Nanobody substitutions at a helix and strand surface of an L7Ae-family protein

This site asks a binder to cover exposed hydrocarbon while satisfying the polar groups around it. The target, a ribosomal L7Ae/L30e/S12e/Gadd45 family protein from Savagea, presents helical leucines beside a strand tyrosine, bordered by a histidine, glutamates and open backbone. All structures and binding effects here are model predictions, and experiments might show otherwise.

Target sequence: MSYEKVAKANQTIIGIKQTLKTIRAGKAVEIVIAHDADANLLLPILEEANKRQLPVTYVESKKALGEAAGIQVAASIVTLIE

Starting nanobody: QVQLQESGGGLVQAGGSLRLSCAASGSISENSIVTWYRQAPGKQREWVATMLSPGKTLYASSVEGRFTLSRDNAKNTVYLQMNSLKPEDTAVYYCNLQQYGTDYWGQGTQVTVSS

Predicted complex (target, then binder):
């Protein structure tokens, strides 16, 4: 379910810094976070998503998330946009 | 299929403490994500805390320093210790478990903090 949603998304943003910008701009629809992501970097994301009432979904690995997003590297966060 | 049951809610005076439990009907994988949310009357559900793994726990700023997540794998149960409770902590608290790509939700437990 969650990896499939990422793979089928029309537009995604990769990474923590870009995700924060996207959330603050009001463009994010859903945040997908790899379970093995660095927890120290997630707190700002979770705080901003909470303020905006955005769904946050966790998936098991950075490797699989990167593959679902169509990139050649692991991804800690993939943000879905409209 | 995993079923979740929250318990431990109730009425407590401001400054008091409660310990919420989220018991799972099956094994909780070490890779599972446990999140507590709460929803006060007339408000949208808000994030409270997430345990990514043992020792990797994140808290919303509104509860940081007052709430503590812990986990007892032998009992397939996660706990939310809530200290220094305030009236604004009044809400229905929900446990969410994400395991093997699936979300599981409990029915919620009511916490009421009187002033």
């Amino acid at each position: 379910m969650s990896y499939e949603k990422v793979a089928k998304a029309n537009q995604t943003i990769i990474g923590i810094k870009q995700t924060l910008k996207t959330i603050r701009a009001g463009k994010a629809v859903e945040i997908v976070i790899a379970h093995d992501a660095d927890a120290n970097l997630l707190l700002p994301i979770l705080e901003e998503a909470n303020k905006r009432q955005l769904p946050v979904t966790y998936v098991e690995s950075k490797k699989a998330l990167g593959e679902a997003a169509g990139i050649q590297v692991a991804a800690s966060i993939v943000t879905l946009i409209e | 299929q995993v079923q979740l049951q929250e318990s431990g809610g109730g009425l407590v005076q401001a400054g008091g403490s409660l310990r919420l439990s989220c018991a799972a009907s099956g094994s909780i994988s070490e890779n599972s994500i446990v999140t507590w949310y709460r929803q006060a009357p007339g408000k949208q559900r808000e994030w409270v805390a997430t345990m990514l793994s043992p020792g990797k726990t994140l808290y919303a700023s509104s509860v940081e320093g007052r709430f503590t997540l812990s986990r007892d794998n032998a009992k397939n149960t996660v706990y939310l210790q809530m200290n220094s409770l305030k009236p604004e902590d009044t809400a229905v608290y929900y446990c969410n478990l994400q395991q093997y790509g699936t979300d599981y939700w409990g029915q919620g437990t009511q916490v009421t903090v009187s002033s």

Numbering is sequential along each chain, without an antibody scheme. Substitutions are always in the binder, and each mutant is built on and compared with the working design, the best so far.

Initially, the binder's Asn31 and Ile33 in CDR1 meet target His35, while its Ile33, Thr50, Leu52 and Gln98 surround target Tyr58. Binder Leu58 in CDR2 and framework Trp47 cover the target helix.

Lysine in place of Asn31 is predicted to be neutral. Both side chains rest against target His35, and the added charge finds no new partner.

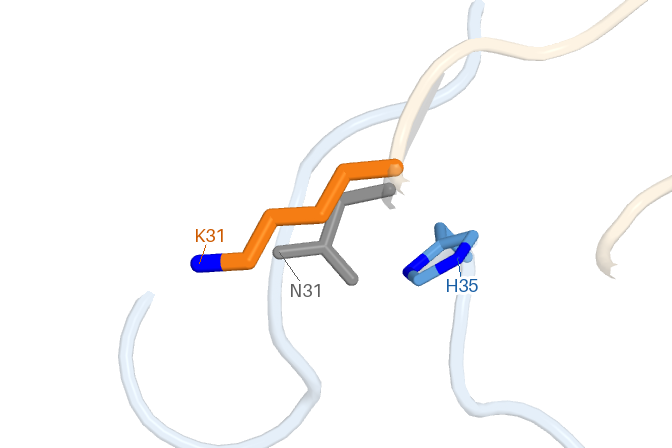
Lysine in place of Asn31 beside target His35, with the old side chain gray, the new one orange and the target blue. In every panel, a dashed line is a polar contact in that particular model; only those that persist from model to model count as bonds in the text.

Arginine in place of Asn31 also leaves predicted binding about the same. It only grazes target His35, suggesting that close side-chain contact here matters little.

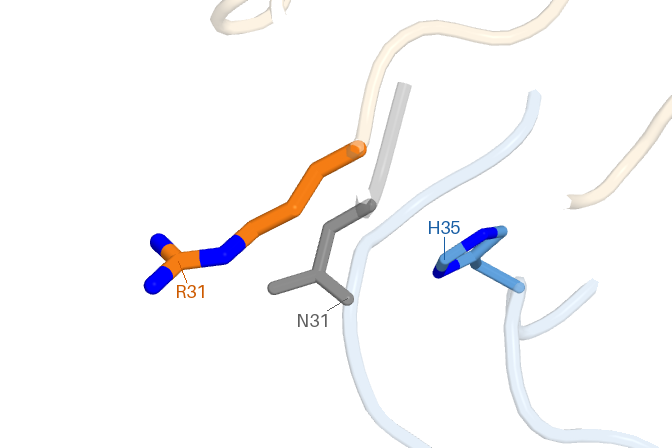
Arginine in place of Asn31, near target His35.

A mutant with asparagine in place of Leu52, phenylalanine in place of Leu58 and arginine in place of Tyr100 in CDR3 is strongly disfavored by the calculation. No reliable binding geometry emerges. Leu52 had covered target Tyr58, and Leu58 target Ala39, Leu42 and Leu46, so disturbing both nonpolar contacts is a plausible cause.

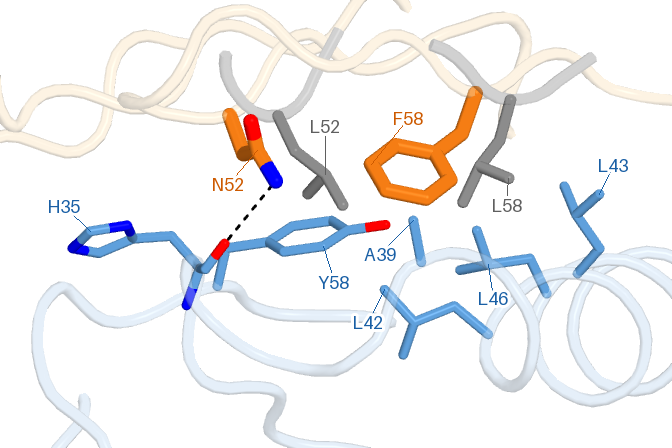
Asparagine and phenylalanine in place of Leu52 and Leu58, with target His35, Leu42, Leu46 and Tyr58.

Valine in place of Ile33 is predicted to bind more tightly and gives the new working design. Shorter by one carbon, it still contacts target His35 and Tyr58. Binder Gln98 gains a hydrogen bond to the backbone of target Val56, although binder Leu58 leaves target Ala39. The smaller residue may let the binder settle closer to the strand.

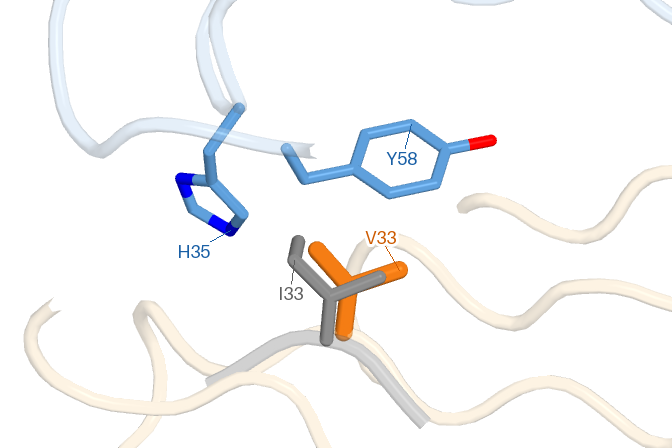
Valine in place of Ile33, with target His35 and Tyr58.

Glycine in place of Glu30, aspartate in place of Asn31 and alanine in place of Leu58 are together expected to hurt. Asp31 gives up asparagine's backbone hydrogen bond to target His35 and brings negative charge near target Glu60. Ala58 loses leucine's packing on target Leu42 and Leu46. Either repulsion or lost burial could be responsible.

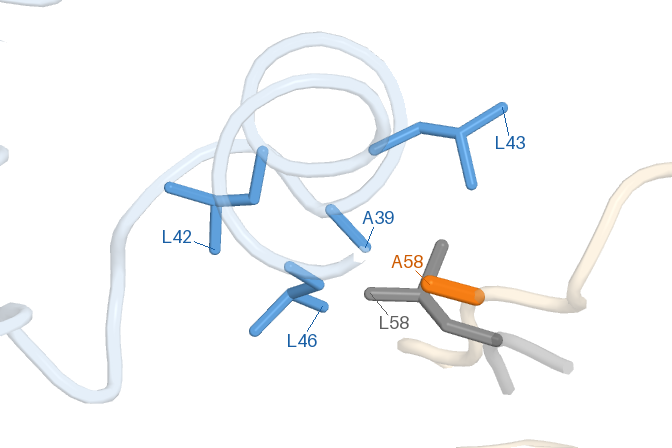
Alanine in place of Leu58, facing target Ala39, Leu42, Leu43 and Leu46.

Pairing lysine in place of Asn31 with isoleucine in place of Leu52 has little predicted effect. Lys31 loses the backbone bond to target His35. Ile52 keeps its own and trades contact with target Tyr58 for His35, apparently an even exchange.

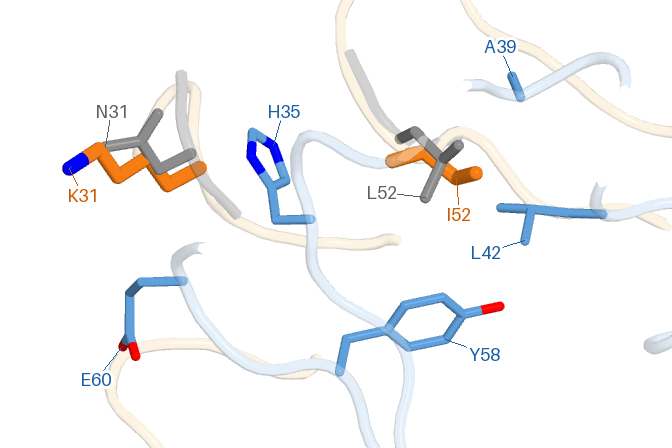
Lysine and isoleucine in place of Asn31 and Leu52, with target His35, Ala39 and Tyr58.

With proline in place of Leu52 and arginine in place of Tyr100, the nanobody is predicted to bind more weakly. Pro52 retains the backbone bond to target His35 but exchanges Ala39 and Tyr58 for Leu42, perhaps covering the patch less well. Arg100 only brushes target Glu60 and forms no salt bridge.

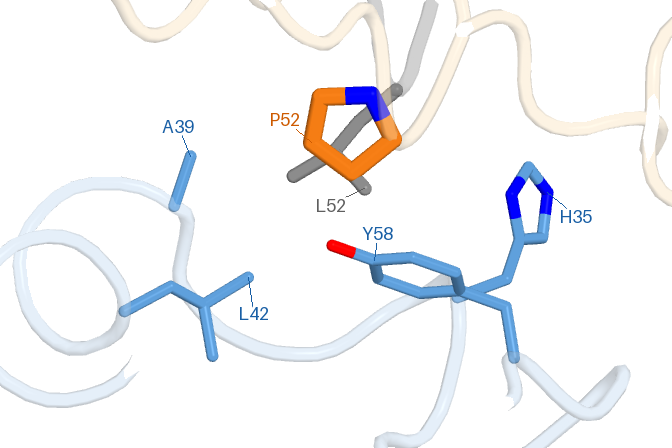
Proline in place of Leu52, with target His35, Ala39, Leu42 and Tyr58.

Phenylalanine in place of Val33 with isoleucine in place of Lys56 is predicted to be highly deleterious. The ring adds target Val59 to valine's contacts, but binder Leu52 loses target Ala39, and Ile56 scarcely reaches that alanine, on which lysine had rested. Bulk at position 33 may displace CDR2.

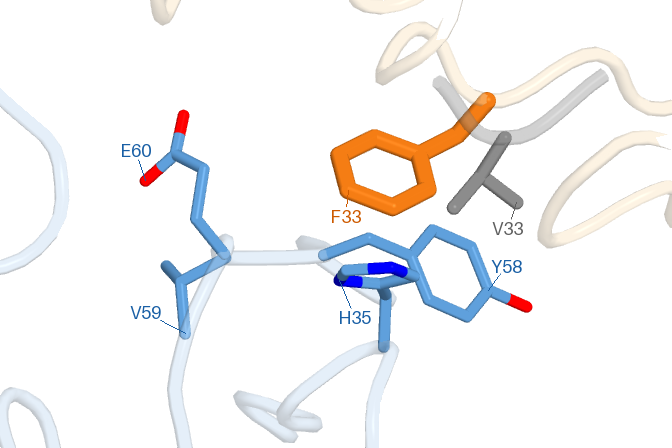
Phenylalanine in place of Val33, with target His35, Tyr58 and Val59.

The calculation is indifferent to threonine in place of Ser32 combined with isoleucine in place of Thr50. Ile50 reaches target Leu46, whose backbone gains a hydrogen bond from binder Trp47, but binder Leu58 loses target Leu42 and Leu46. Gains and losses seem to cancel.

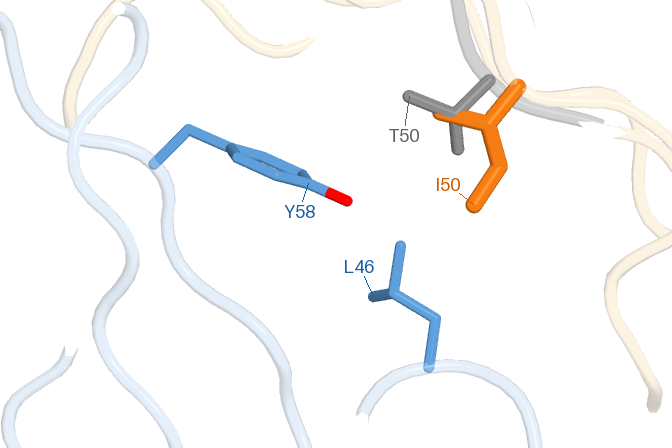
Isoleucine in place of Thr50, with target Leu46 and Tyr58.

Arginine in place of Glu30 with leucine in place of Val33 is expected to hurt badly. The complex cannot be modelled with confidence. Glu30 had been marginal, while Val33 lay against target His35 and Tyr58, where leucine's different branching may fit poorly, though the charge reversal could also matter.

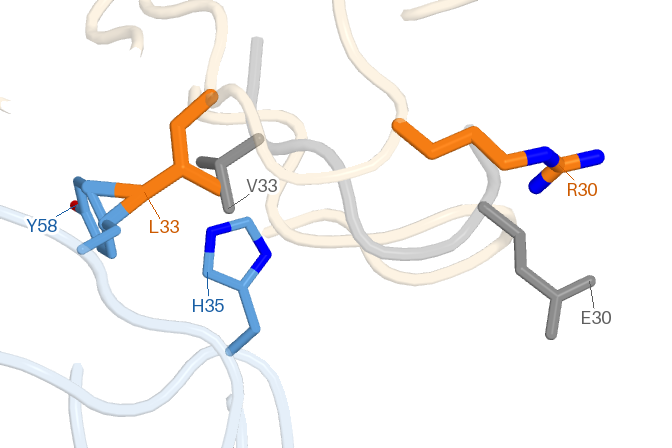
Arginine and leucine in place of Glu30 and Val33, with target His35 and Tyr58.

Aspartate in place of Glu30 and tyrosines in place of Lys56 and Leu58 give much weaker predicted binding. Tyr58 of the binder keeps leucine's contacts and hydrogen-bonds to the backbone of target Ala39. However, binder positions 52 and 56 lose their packing on that alanine, and binder Trp47 leaves target Glu47, suggesting that the rings unsettle their surroundings.

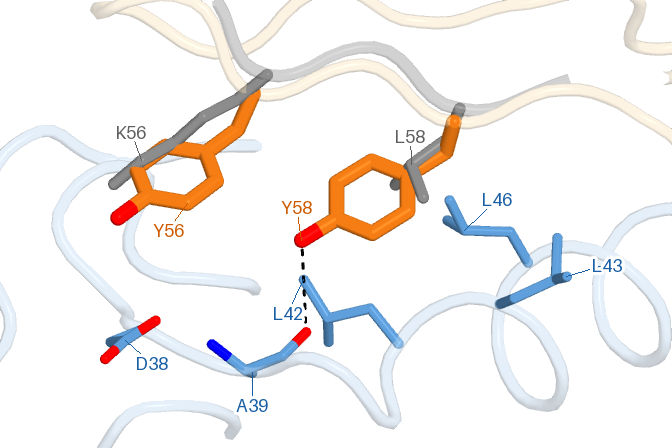
Tyrosines in place of Lys56 and Leu58, with target Ala39, Leu42 and Leu46.

Arginine in place of Asn31 with isoleucine in place of Leu52 is predicted to be neutral. Both keep their backbone bonds to target His35, and Ile52 swaps contact with target Ala39 for His35, probably burying a similar area.

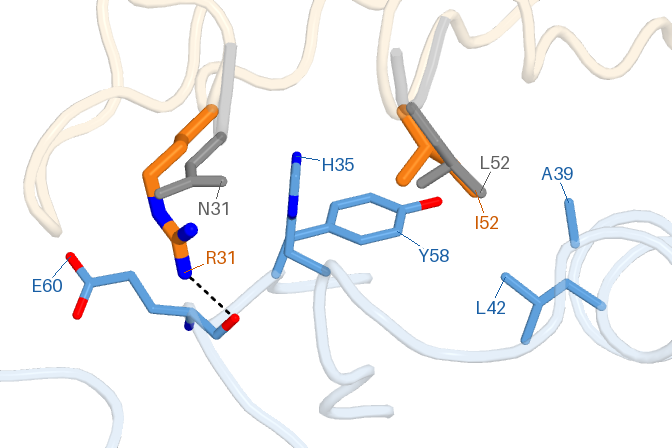
Arginine and isoleucine in place of Asn31 and Leu52, with target His35, Ala39 and Tyr58.

Lysine in place of Asn31 with glycine in place of Thr102 in CDR3 is favored by the calculation, and both are carried forward. Lys31 loses the backbone bond to target His35 but now also lies against target Glu60, an opposite charge. Position 102 makes no lasting contact with either residue in place. Since Lys31 brought no predicted gain earlier, glycine may act through loop shape.

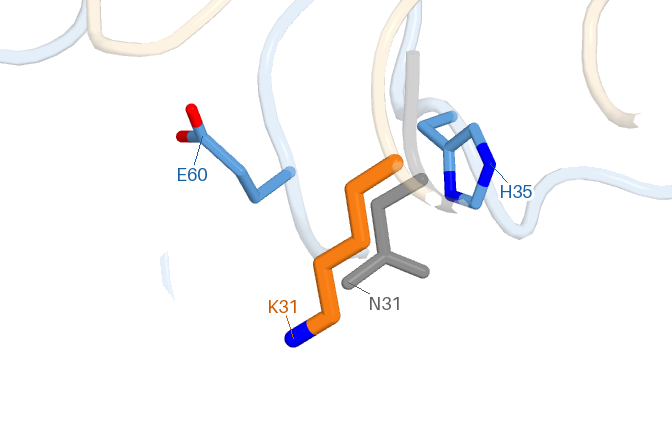
Lysine in place of Asn31, with target His35 and Glu60.

Aspartate in place of Gly55 and lysine in place of Thr57, both in CDR2, make no appreciable predicted difference. Neither position engages the target before or after, although binder Lys56 regains contact with target Ala39.

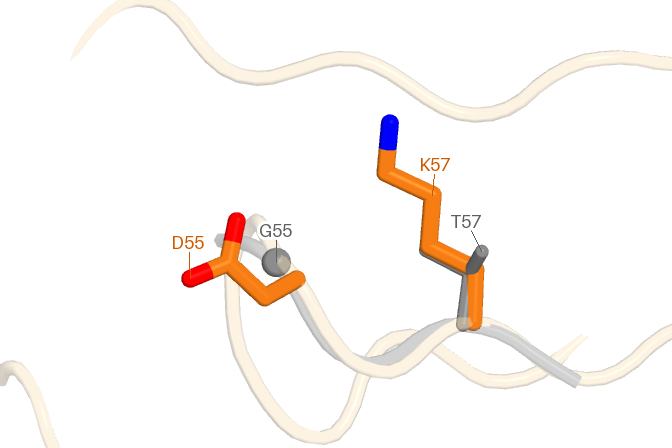
Aspartate and lysine in place of Gly55 and Thr57, with no target residue near enough to draw.

Leucine in place of Ile28, aspartate in place of Gly55 and asparagine in place of Tyr59 are jointly expected to help, and all enter the working design. Positions 28 and 55 stay off the target, and Asn59, like tyrosine, only skims target Leu43 and Glu47. Binder Lys56 gains target Ala39, as in the preceding mutant, while binder Leu58 loses target Leu46. The contacts do not explain this result.

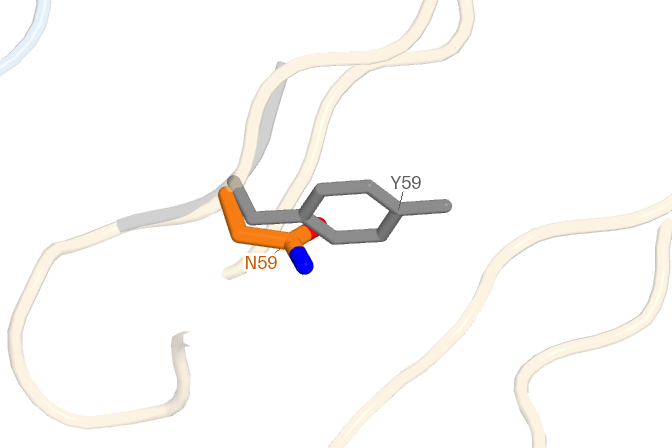
Asparagine in place of Tyr59, with no target residue near enough to draw.

Proline in place of Leu58 is predicted to bind far more weakly. Contact shifts from target Leu42 to Leu46. Proline has less reach and lacks a backbone NH, so it probably both covers the helix poorly and distorts the binder's backbone.

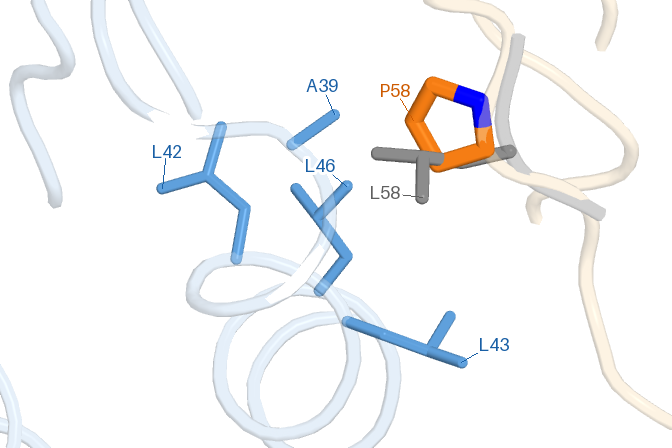
Proline in place of Leu58, facing target Ala39, Leu42, Leu43 and Leu46.

Serine in place of Lys31 with tryptophan in place of Leu52 is predicted to be beneficial, and both are retained. Ser31 preserves lysine's contacts. Trp52 keeps leucine's backbone bond and packing, and spreads onto target His35, Leu42 and Leu46. Binder Ser32 gains a backbone bond to target His35, and binder Lys56 bonds to the backbone of target His35 and Ala37. The broad indole bridging helix and strand is the likelier contributor, though it is not tested alone.

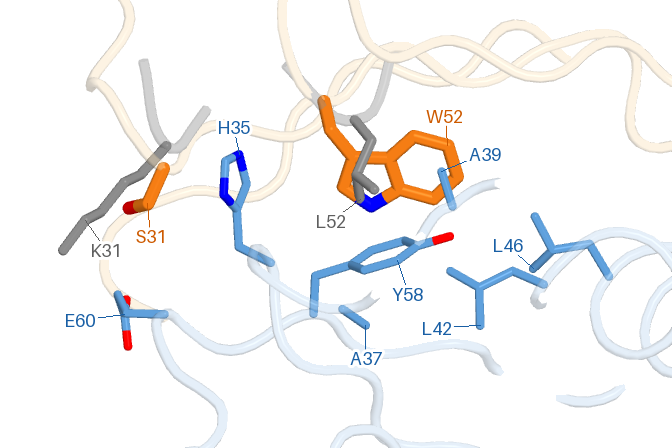
Serine and tryptophan in place of Lys31 and Leu52, with target His35, Leu42, Leu46 and Tyr58.

The calculation strongly disfavors tyrosine in place of Ser31, asparagine in place of Val33 and tryptophan in place of Gln98. Tyr31 loses target Glu60, and Asn33 sets a polar amide against target Tyr58. Trp98 packs widely but forfeits glutamine's bond to the backbone of target Val56. Binder Glu30 and Ser32 lose their backbone bonds to target His35, as does binder Arg45 to target Gln53. Added bulk seems to come at the expense of hydrogen bonding.

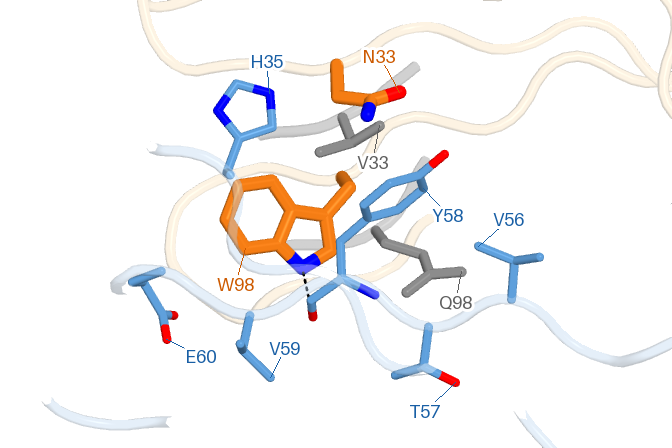
Asparagine and tryptophan in place of Val33 and Gln98, with target His35, Val56, Tyr58 and Glu60.

The best design overall carries Leu28, Ser31, Val33, Trp52, Asp55, Asn59 and Gly102. It has a confidently modelled interface and is predicted to bind far more tightly than the starting nanobody.

Final sequence: QVQLQESGGGLVQAGGSLRLSCAASGSLSESSVVTWYRQAPGKQREWVATMWSPDKTLNASSVEGRFTLSRDNAKNTVYLQMNSLKPEDTAVYYCNLQQYGGDYWGQGTQVTVSS

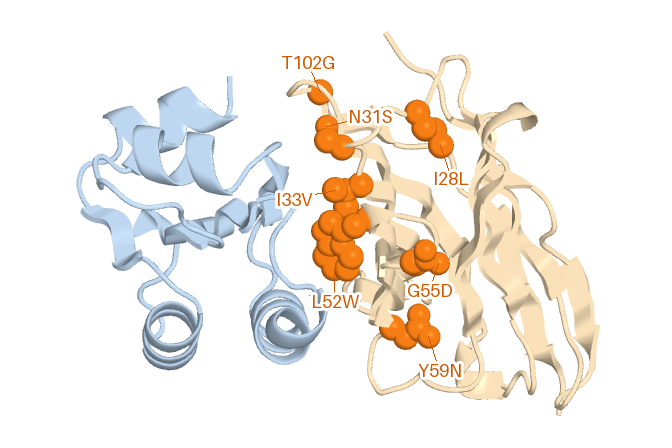
The final complex, with the target pale blue, the binder pale orange and side chains differing from the start as orange spheres.

Against this target, the predictions favor a nonpolar center made of small, branched valine at binder position 33 against target Tyr58, broad tryptophan at 52 spanning target His35, the helix and Tyr58, and leucine at 58 on target Leu42 and Leu43. Framework Trp47, never varied, extends this cover along the helix. Around the center, the favored design uses its CDR1 and CDR2 backbone to hydrogen-bond to target His35, and its Lys56 and Gln98 side chains to satisfy the target's loop and strand backbone. Binder position 31 accepts several polar or basic residues. The calculations argue against proline at 58 and, less directly because the evidence comes from combined substitutions, against larger or polar residues at 33, asparagine or proline at 52, other replacements at 56, 58 or 98, and negative charge beside target Glu60.